# Side-chain changes in a nanobody against a YD repeat-containing protein

The target, a YD repeat-containing protein from Haladaptatus (possibly a single domain of it): MPHRDSDYTPLSPMATEALTHLRTRFGSSESFTYEQAGRVLREHDIESVLVDDLLETLLLRGYLYEVGDNLRITD

The starting binder, a nanobody of 118 residues: QVQLQESGGGLVQAGGSLRLSCAGSGRDVEIYDMAWFRQAPGKEREFVSSIAEDGKTQVYRDSVKGRFTIARDNAANAVYLQMNSLKPEDTAVYYCAAELEDSIQLYWGQGTQVTVSS

The two are predicted to dock like this:
């Protein structure tokens, strides 16, 4: 699990929201593209200018990982 | 306001090693997680590695696991990437990135070139 100890800074509210939308749309074993992820976030009214930053934050925090050219949600 | 400055890039033969450094300067803003991304010509920027604020959790893309090691020194506001067993596929501009207090957007350095010749 890429979770932090309770003493760490938690994922931001907006990044948490983004992760929740992705978890609702995609299964735990499902691969999806950056474009598909971006579309999901935009459908939930997240501004397009923030989409790339949110996905990169989820990657660096370990909630997403890359498989080939696609993404997957970390279990 | 934080400024990130990468260093340590260069030309190395396949199988060689390099150590990248990224120093943050500035005050009044806490730096949370720090990361390395890279971008090869004609390709999109990709995640390489990250390290949690307290240094205890590290994330690596699969293709660099076992070869690259990330570390940080919070007293210096610095993050490092030790790159061993380098391959031509690792050739890219490497960017330091940081999560800042009260910012949704990641803060980025200017990048340092790594070129691995066969």
């Amino acid at each position: 699990m890429p979770h932090r100890d309770s003493d760490y800074t938690p994922l931001s509210p907006m990044a948490t929201e983004a992760l929740t939308h992705l978890r609702t749309r995609f299964g735990s074993s499902e691969s999806f593209t950056y474009e598909q992820a971006g579309r999901v976030l935009r459908e939930h009214d997240i501004e397009s200018v923030l989409v790339d930053d949110l996905l990169e934050t989820l990657l660096l925090r370990g909630y997403l990982y890359e498989v080939g050219d696609n993404l997957r949600i970390t279990d | 306001q934080v400024q990130l400055q990468e260093s340590g890039g260069g030309l190395v033969q396949a199988g060689g090693s390099l150590r990248l450094s990224c120093a943050g300067s500035g005050r009044d803003v806490e730096i949370y997680d720090m990361a390395w991304f890279r971008q090869a010509p004609g390709k999109e920027r990709e995640f390489v590695s990250s390290i949690a604020e307290d240094g205890k959790t590290q994330v690596y893309r699969d293709s660099v696991k076992g070869r690259f090691t990330i570390a940080r020194d919070n007293a210096a506001n610095a993050v490092y990437l030790q790159m061993n067993s380098l391959k031509p596929e690792d050739t890219a501009v490497y960017y330091c990135a940081a999560e800042l207090e009260d910012s949704i957007q990641l803060y980025w350095g200017q990048g340092t070139q790594v070129t691995v010749s066969s």

The site is mostly helical. Its helices present hydrophobic M14, L50, L59 and L60, polar T57, acidic D53 and E56, and basic R61. Loops contribute Y8, T9 and G62, and a strand contributes E66. The nanobody meets this surface with all three CDR loops and part of its framework.

Numbering runs sequentially along each chain and follows no antibody convention. Every mutation is in the binder, and each variant is compared with the incumbent, the best design so far. All structures and binding effects here are model predictions, and experiments might show something different.

## E53A

Replacing this CDR2 glutamate with alanine puts the variant behind the starting design in the prediction. Binder E53 hydrogen-bonds to target T9, whereas alanine has no polar side chain and only grazes target R4.

The binder also shifts. Its E99 gains packing and a hydrogen bond with target T57, and its R61 packs against target E66. Meanwhile, binder Y32, D33 and I104 lose their packing on target T9, R61 and M14, respectively. The original hydrogen bond may therefore help position the whole nanobody.

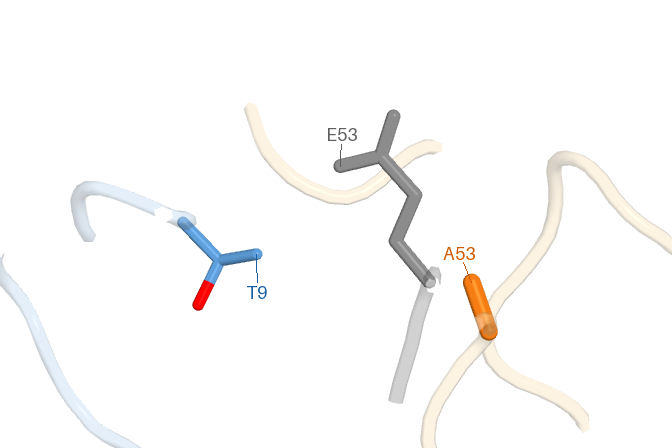
E53A beside target T9, with the old side chain in gray, the new one in orange and target residues in blue. Throughout, dashed lines are the polar contacts of just the one model drawn; only those that persist from model to model count as bonds in the text.

## E53P

With proline at the same position, computed binding goes down sharply, and the model cannot place the binder with confidence. Proline also gives up the side-chain hydrogen bond to target T9, and its ring restricts the backbone. That added constraint on CDR2 may explain why it costs more than alanine.

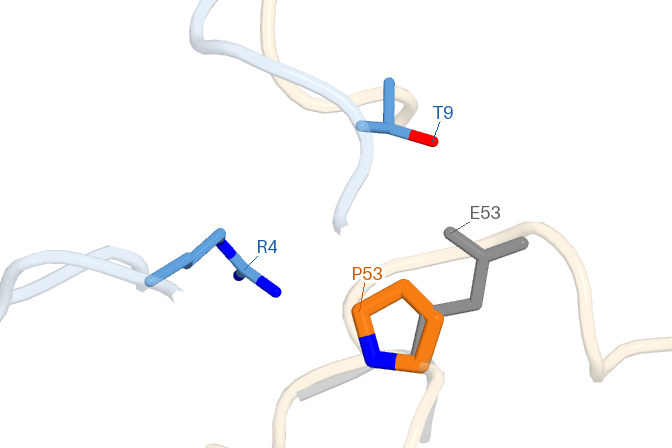
E53P overlaid on the incumbent's pose, with target R4 and T9.

## E99K

This charge reversal in CDR3 comes out far behind in the prediction. Binder E99 forms a salt bridge with target R61, and the lysine variant has no reliable docking arrangement. A likely reason is that a positive side chain both removes the attraction and risks repelling the arginine.

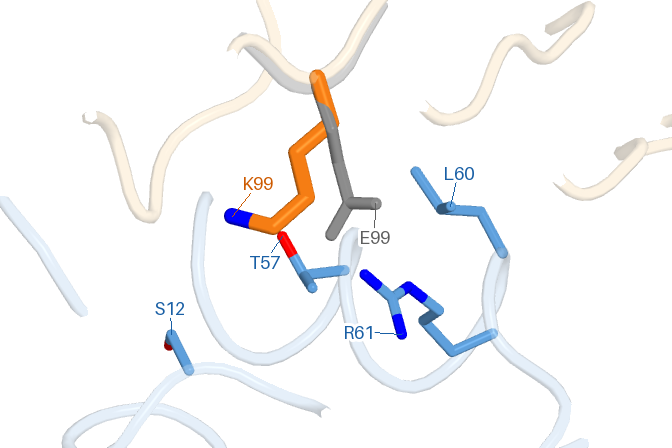
E99K superimposed on the incumbent's pose, with target S12, T57, L60 and R61.

## L106F

Computed binding drops steeply when phenylalanine replaces this CDR3 leucine. Binder L106 rests against target E56 and L60, showing that even a glutamate offers carbon atoms to pack on. Phenylalanine remains hydrophobic, but its broad, rigid ring may not fit the same space. The modelled complex is too uncertain to tell.

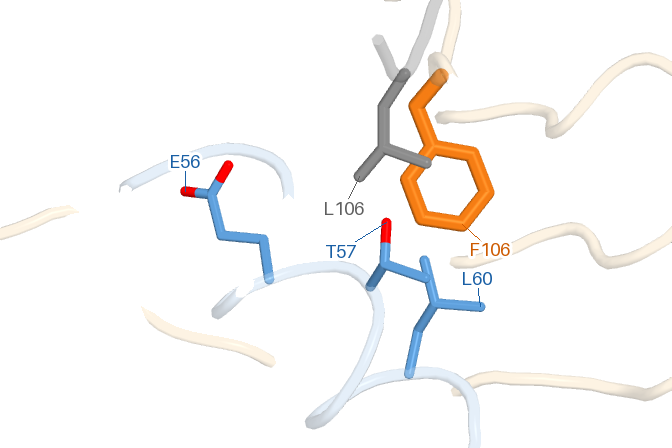
L106F placed on the incumbent's pose, with target E56, T57 and L60.

## L106I

Isoleucine also finishes far behind in the prediction, with no dependable binding geometry. It has the same atoms as leucine but branches one carbon closer to the backbone. Packing against target E56 and L60 thus seems to depend on shape as well as hydrophobicity.

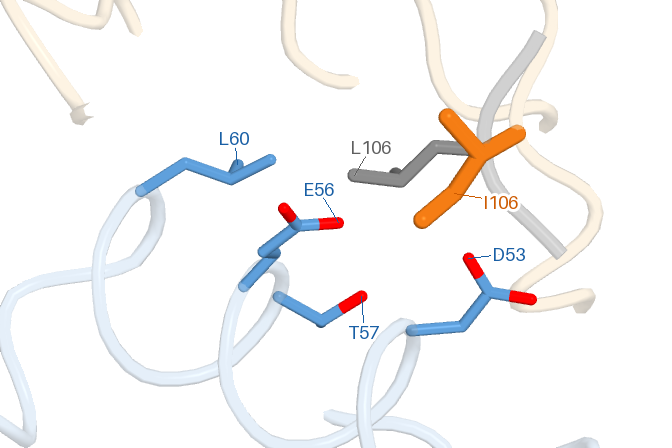
L106I overlaid on the incumbent's pose, with target D53, E56, T57 and L60.

## S50T

Adding a methyl group to this CDR2 serine sends computed binding far down. Binder S50 packs against target L60 and hydrogen-bonds to its backbone. Threonine keeps a hydroxyl, yet the model finds no convincing placement for the variant. The methyl may crowd the contact or turn the hydroxyl away from its partner.

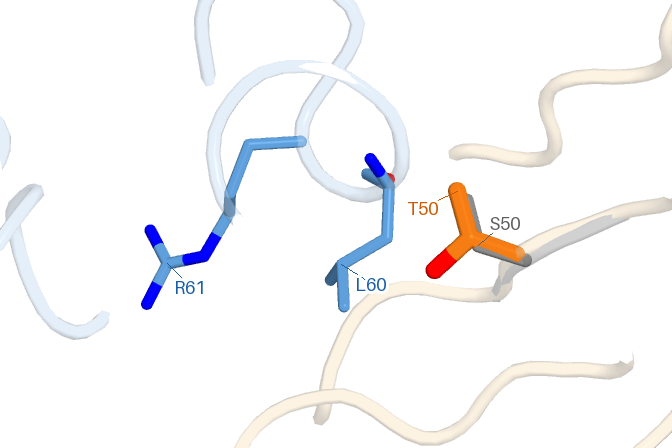
S50T laid onto the incumbent's pose, with target L60 and R61.

## D33L

Leucine at this CDR1 position leaves the variant well behind in the prediction. Binder D33 forms salt bridges with target R4 and R61 and packs against target L60 and R61. The mutation removes the charge and adds bulk, and the binder's position becomes uncertain. This variant alone cannot separate the two effects.

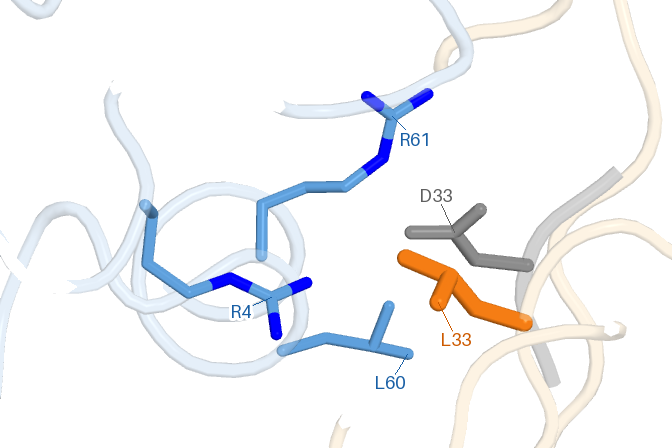
D33L shown with target R4, L60 and R61.

## L106D

An aspartate in place of binder L106 brings a large fall in computed binding, and no trustworthy complex emerges. It offers less nonpolar surface to target L60 and would put a negative charge near target E56. Together with the phenylalanine and isoleucine results, this suggests that leucine suits the spot in both shape and chemistry.

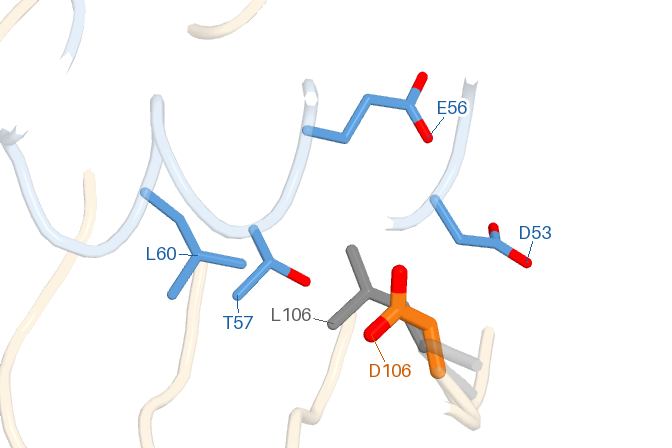
L106D superimposed on the incumbent's pose, with target D53, E56, T57 and L60.

## A52G

Trimming this CDR2 alanine to glycine puts the variant a long way behind in the prediction. The methyl of binder A52 lies against target Y8, and without it the model is unsure how the proteins meet. So small a contact hardly explains the size of the loss. Glycine's backbone freedom may also loosen the loop.

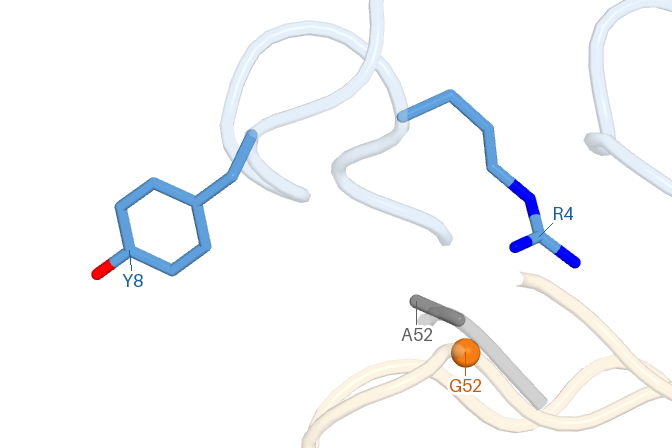
A52G shown with target R4 and Y8.

## I104F

Computed binding goes down heavily with phenylalanine at this CDR3 position. Binder I104 touches target M14, a contact between nonpolar side chains. Aromatic rings often pair well with methionine, but this variant has no well-defined binding mode. The ring may simply need more room than is available.

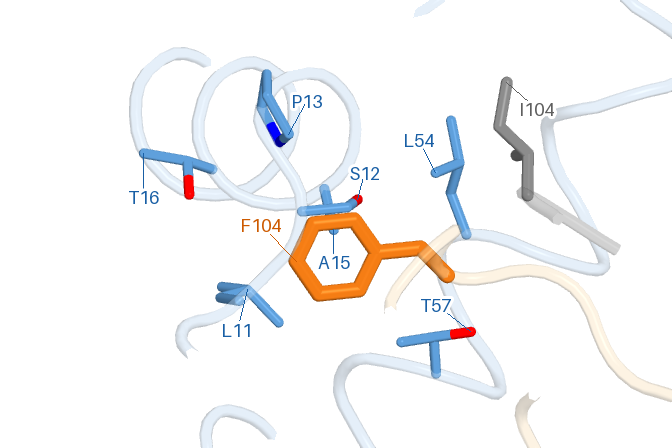
I104F placed on the incumbent's pose, with target L11, S12, P13, A15, T16, L54 and T57.

## S50V

The valine variant trails the incumbent by a wide predicted margin, and its docking is unresolved. Valine resembles threonine in shape but has no hydroxyl to bond with the backbone of target L60. Since threonine fares poorly too, the lost hydrogen bond need not be the whole explanation. Branching close to the backbone may itself be a problem.

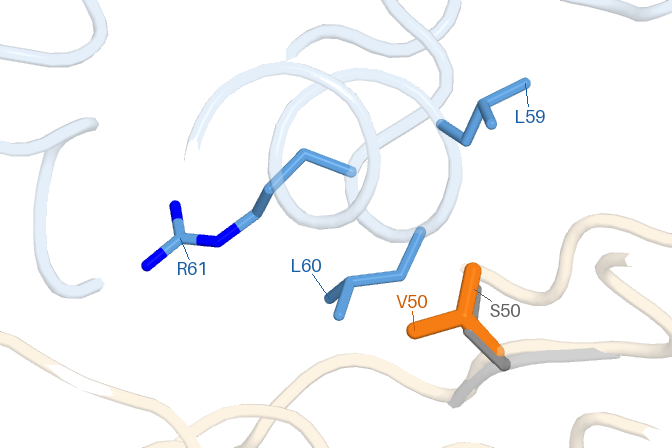
S50V overlaid on the incumbent's pose, with target L59, L60 and R61.

## D33E

Lengthening binder D33 to glutamate lowers computed binding greatly and leaves the complex poorly defined. The charge that pairs with target R4 and R61 is preserved, so charge alone is not enough. Glutamate and leucine are both larger than aspartate, which points to limited room beside target L60 and R61.

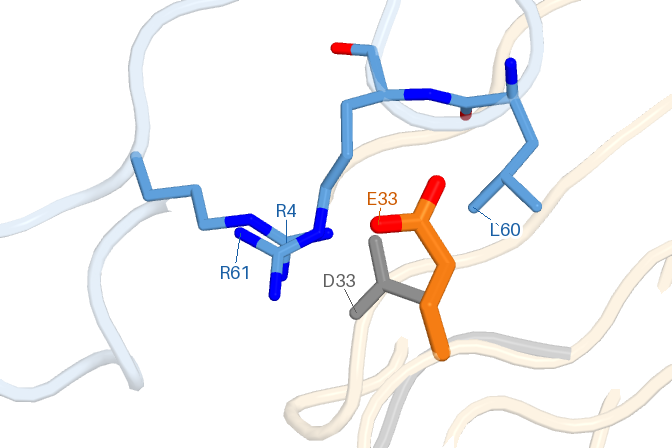
D33E laid onto the incumbent's pose, with target R4, L60 and R61.

## A35L

Enlarging this CDR1 alanine to leucine comes out far behind in the prediction. Binder A35 already reaches target L60 with just a methyl group, and the leucine variant cannot be docked reliably. Its small size probably leaves the space that the target's leucine occupies.

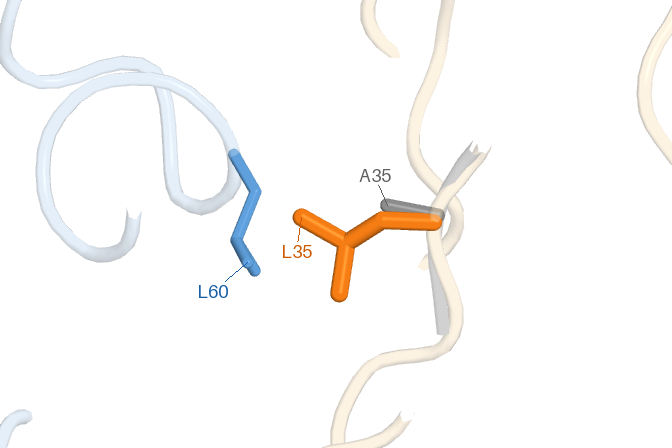
A35L superimposed on the incumbent's pose, with target L60.

## S50D

With aspartate replacing binder S50, computed binding falls a long way, and the model settles on no credible arrangement. A carboxylate cannot donate a hydrogen bond to the backbone carbonyl of target L60, as a hydroxyl can, and is costly to bury. Threonine, valine and aspartate are all bulkier than serine, so a tight fit could underlie every result here.

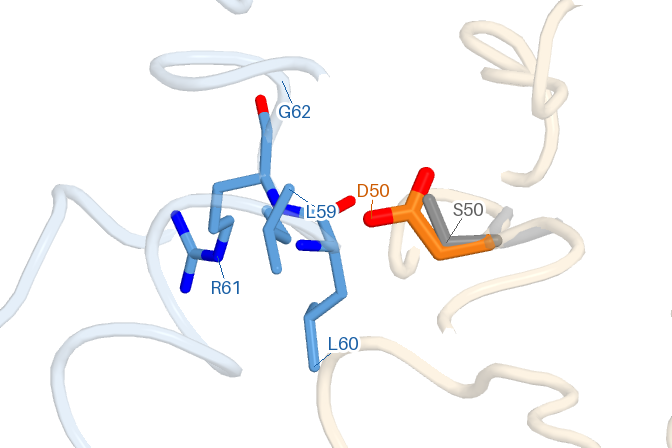
S50D placed on the incumbent's pose, with target L59, L60, R61 and G62.

## E99S

Serine in place of binder E99 lands far behind in the prediction. It is too short and lacks the charge to reproduce the salt bridge to target R61, and the binder's orientation is left in doubt. Unlike lysine, serine adds no repulsion, so losing the glutamate appears damaging in itself.

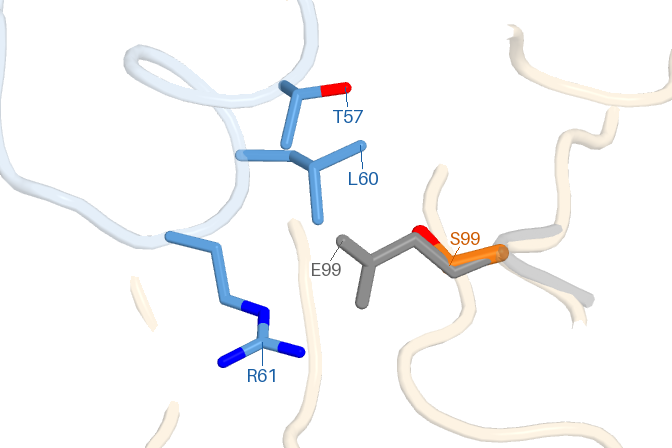
E99S overlaid on the incumbent's pose, with target T57, L60 and R61.

## E99F

Phenylalanine at this position likewise takes computed binding far down, without a secure placement on the target. An aromatic ring can stack against arginine, but there is no sign that this replaces the salt bridge to target R61. Lysine, serine and phenylalanine all lack the negative charge, the simplest shared explanation.

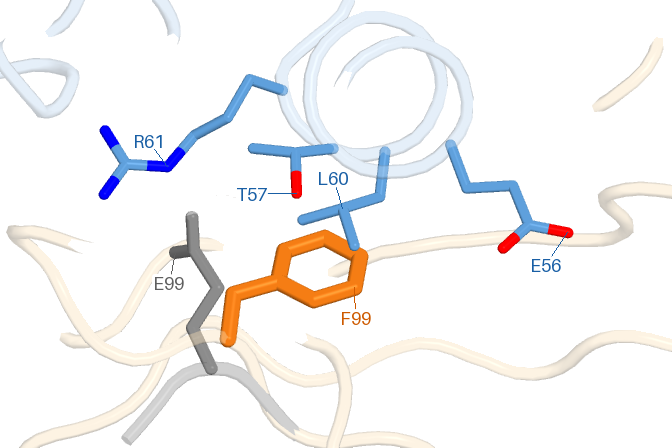
E99F laid onto the incumbent's pose, with target E56, T57, L60 and R61.

## Q105R

Exchanging this CDR3 glutamine for arginine puts the variant far ahead of the starting design in the prediction. Binder Q105 only packs against target D53. Arginine keeps that packing and adds a salt bridge, while the backbone of neighbouring binder L106 gains a hydrogen bond to the same aspartate.

The gain plausibly comes from giving an acidic target residue a complementary partner without sacrificing the existing contact, which may also steady CDR3. Q105R is carried forward, and this variant becomes the incumbent.

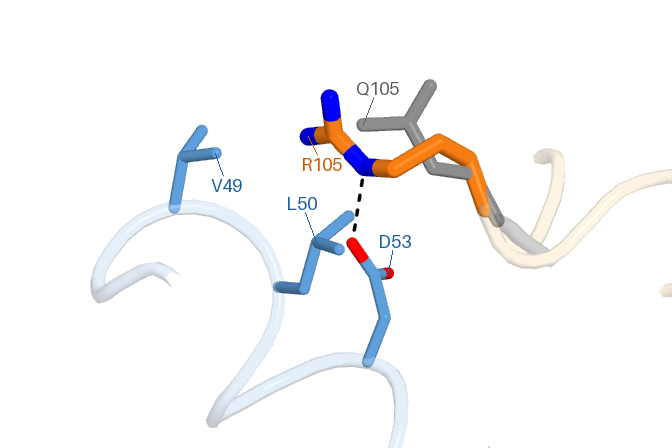
Q105R shown with target V49, L50 and D53.

## D33V

Added to the Q105R incumbent, valine at position 33 makes computed binding go up. In that incumbent, binder D33 packs against target L60 and R61 and forms a salt bridge with R61, though no longer with R4. Valine retains the packing and gives up the bridge.

A compact nonpolar side chain may suit this spot because it covers target L60 without the cost of stripping water from a carboxylate, and binder E99 still pairs with target R61. The longer leucine and glutamate may have been too large. They were tested without R105, however, so the comparison is imperfect. D33V is carried forward.

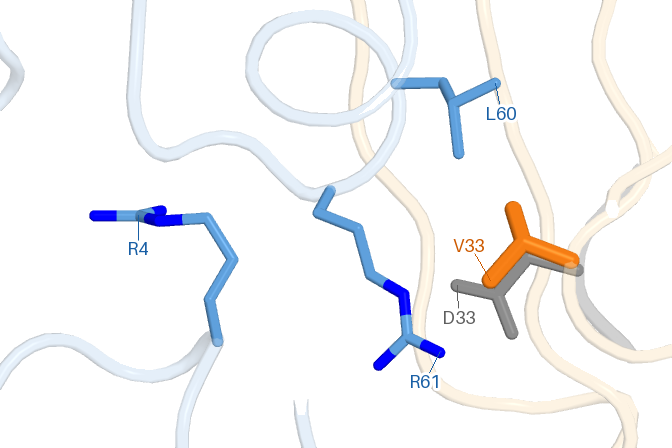
D33V shown with target R4, L60 and R61.

## The resulting design

The best design overall combines Q105R and D33V. It comes out far ahead of the starting nanobody in the prediction, and its interface is modelled with confidence.

Its sequence: QVQLQESGGGLVQAGGSLRLSCAGSGRDVEIYVMAWFRQAPGKEREFVSSIAEDGKTQVYRDSVKGRFTIARDNAANAVYLQMNSLKPEDTAVYYCAAELEDSIRLYWGQGTQVTVSS

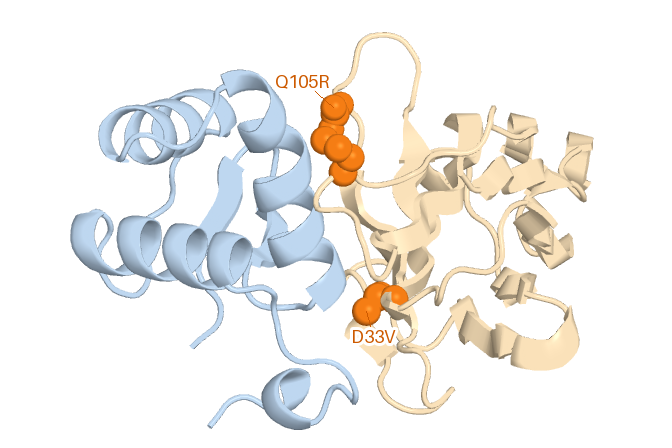
The whole final complex, with the target in pale blue, the binder in pale orange and the side chains that differ from the start as orange spheres.

## What this target wants from a binder

The predictions favor a close fit around target L60, which is contacted by binder V33, A35, F47, S50 and L106. The preferred side chains are a compact valine at 33, a small alanine at 35, serine at 50 for its hydrogen bond to the target's backbone, and leucine at 106.

Around this patch, they favor complementary charges: binder E99 for target R61, and binder R105 for target D53. In the final model, R105 also packs against target L50. Framework residues R45 and R61 pair with target E56 and E66, and framework F37 and W108 pack against E56, although these positions are untested.

Elsewhere, the predictions favor binder E53 for hydrogen bonding to target T9, and binder I104 against target M14. Alanine is preferred to glycine at binder position 52, although its contact with target Y8 is absent from the final model.

They argue against long side chains at binder position 33, extra bulk at 35, 50 or 104, a different shape or an acid at 106, and loss of the glutamate at 53 or 99. Even conservative substitutions can be costly in this modelled interface, and a salt bridge has to be judged in context: the one from position 99 appears necessary, while the one from 33 can be given up once R105 is present.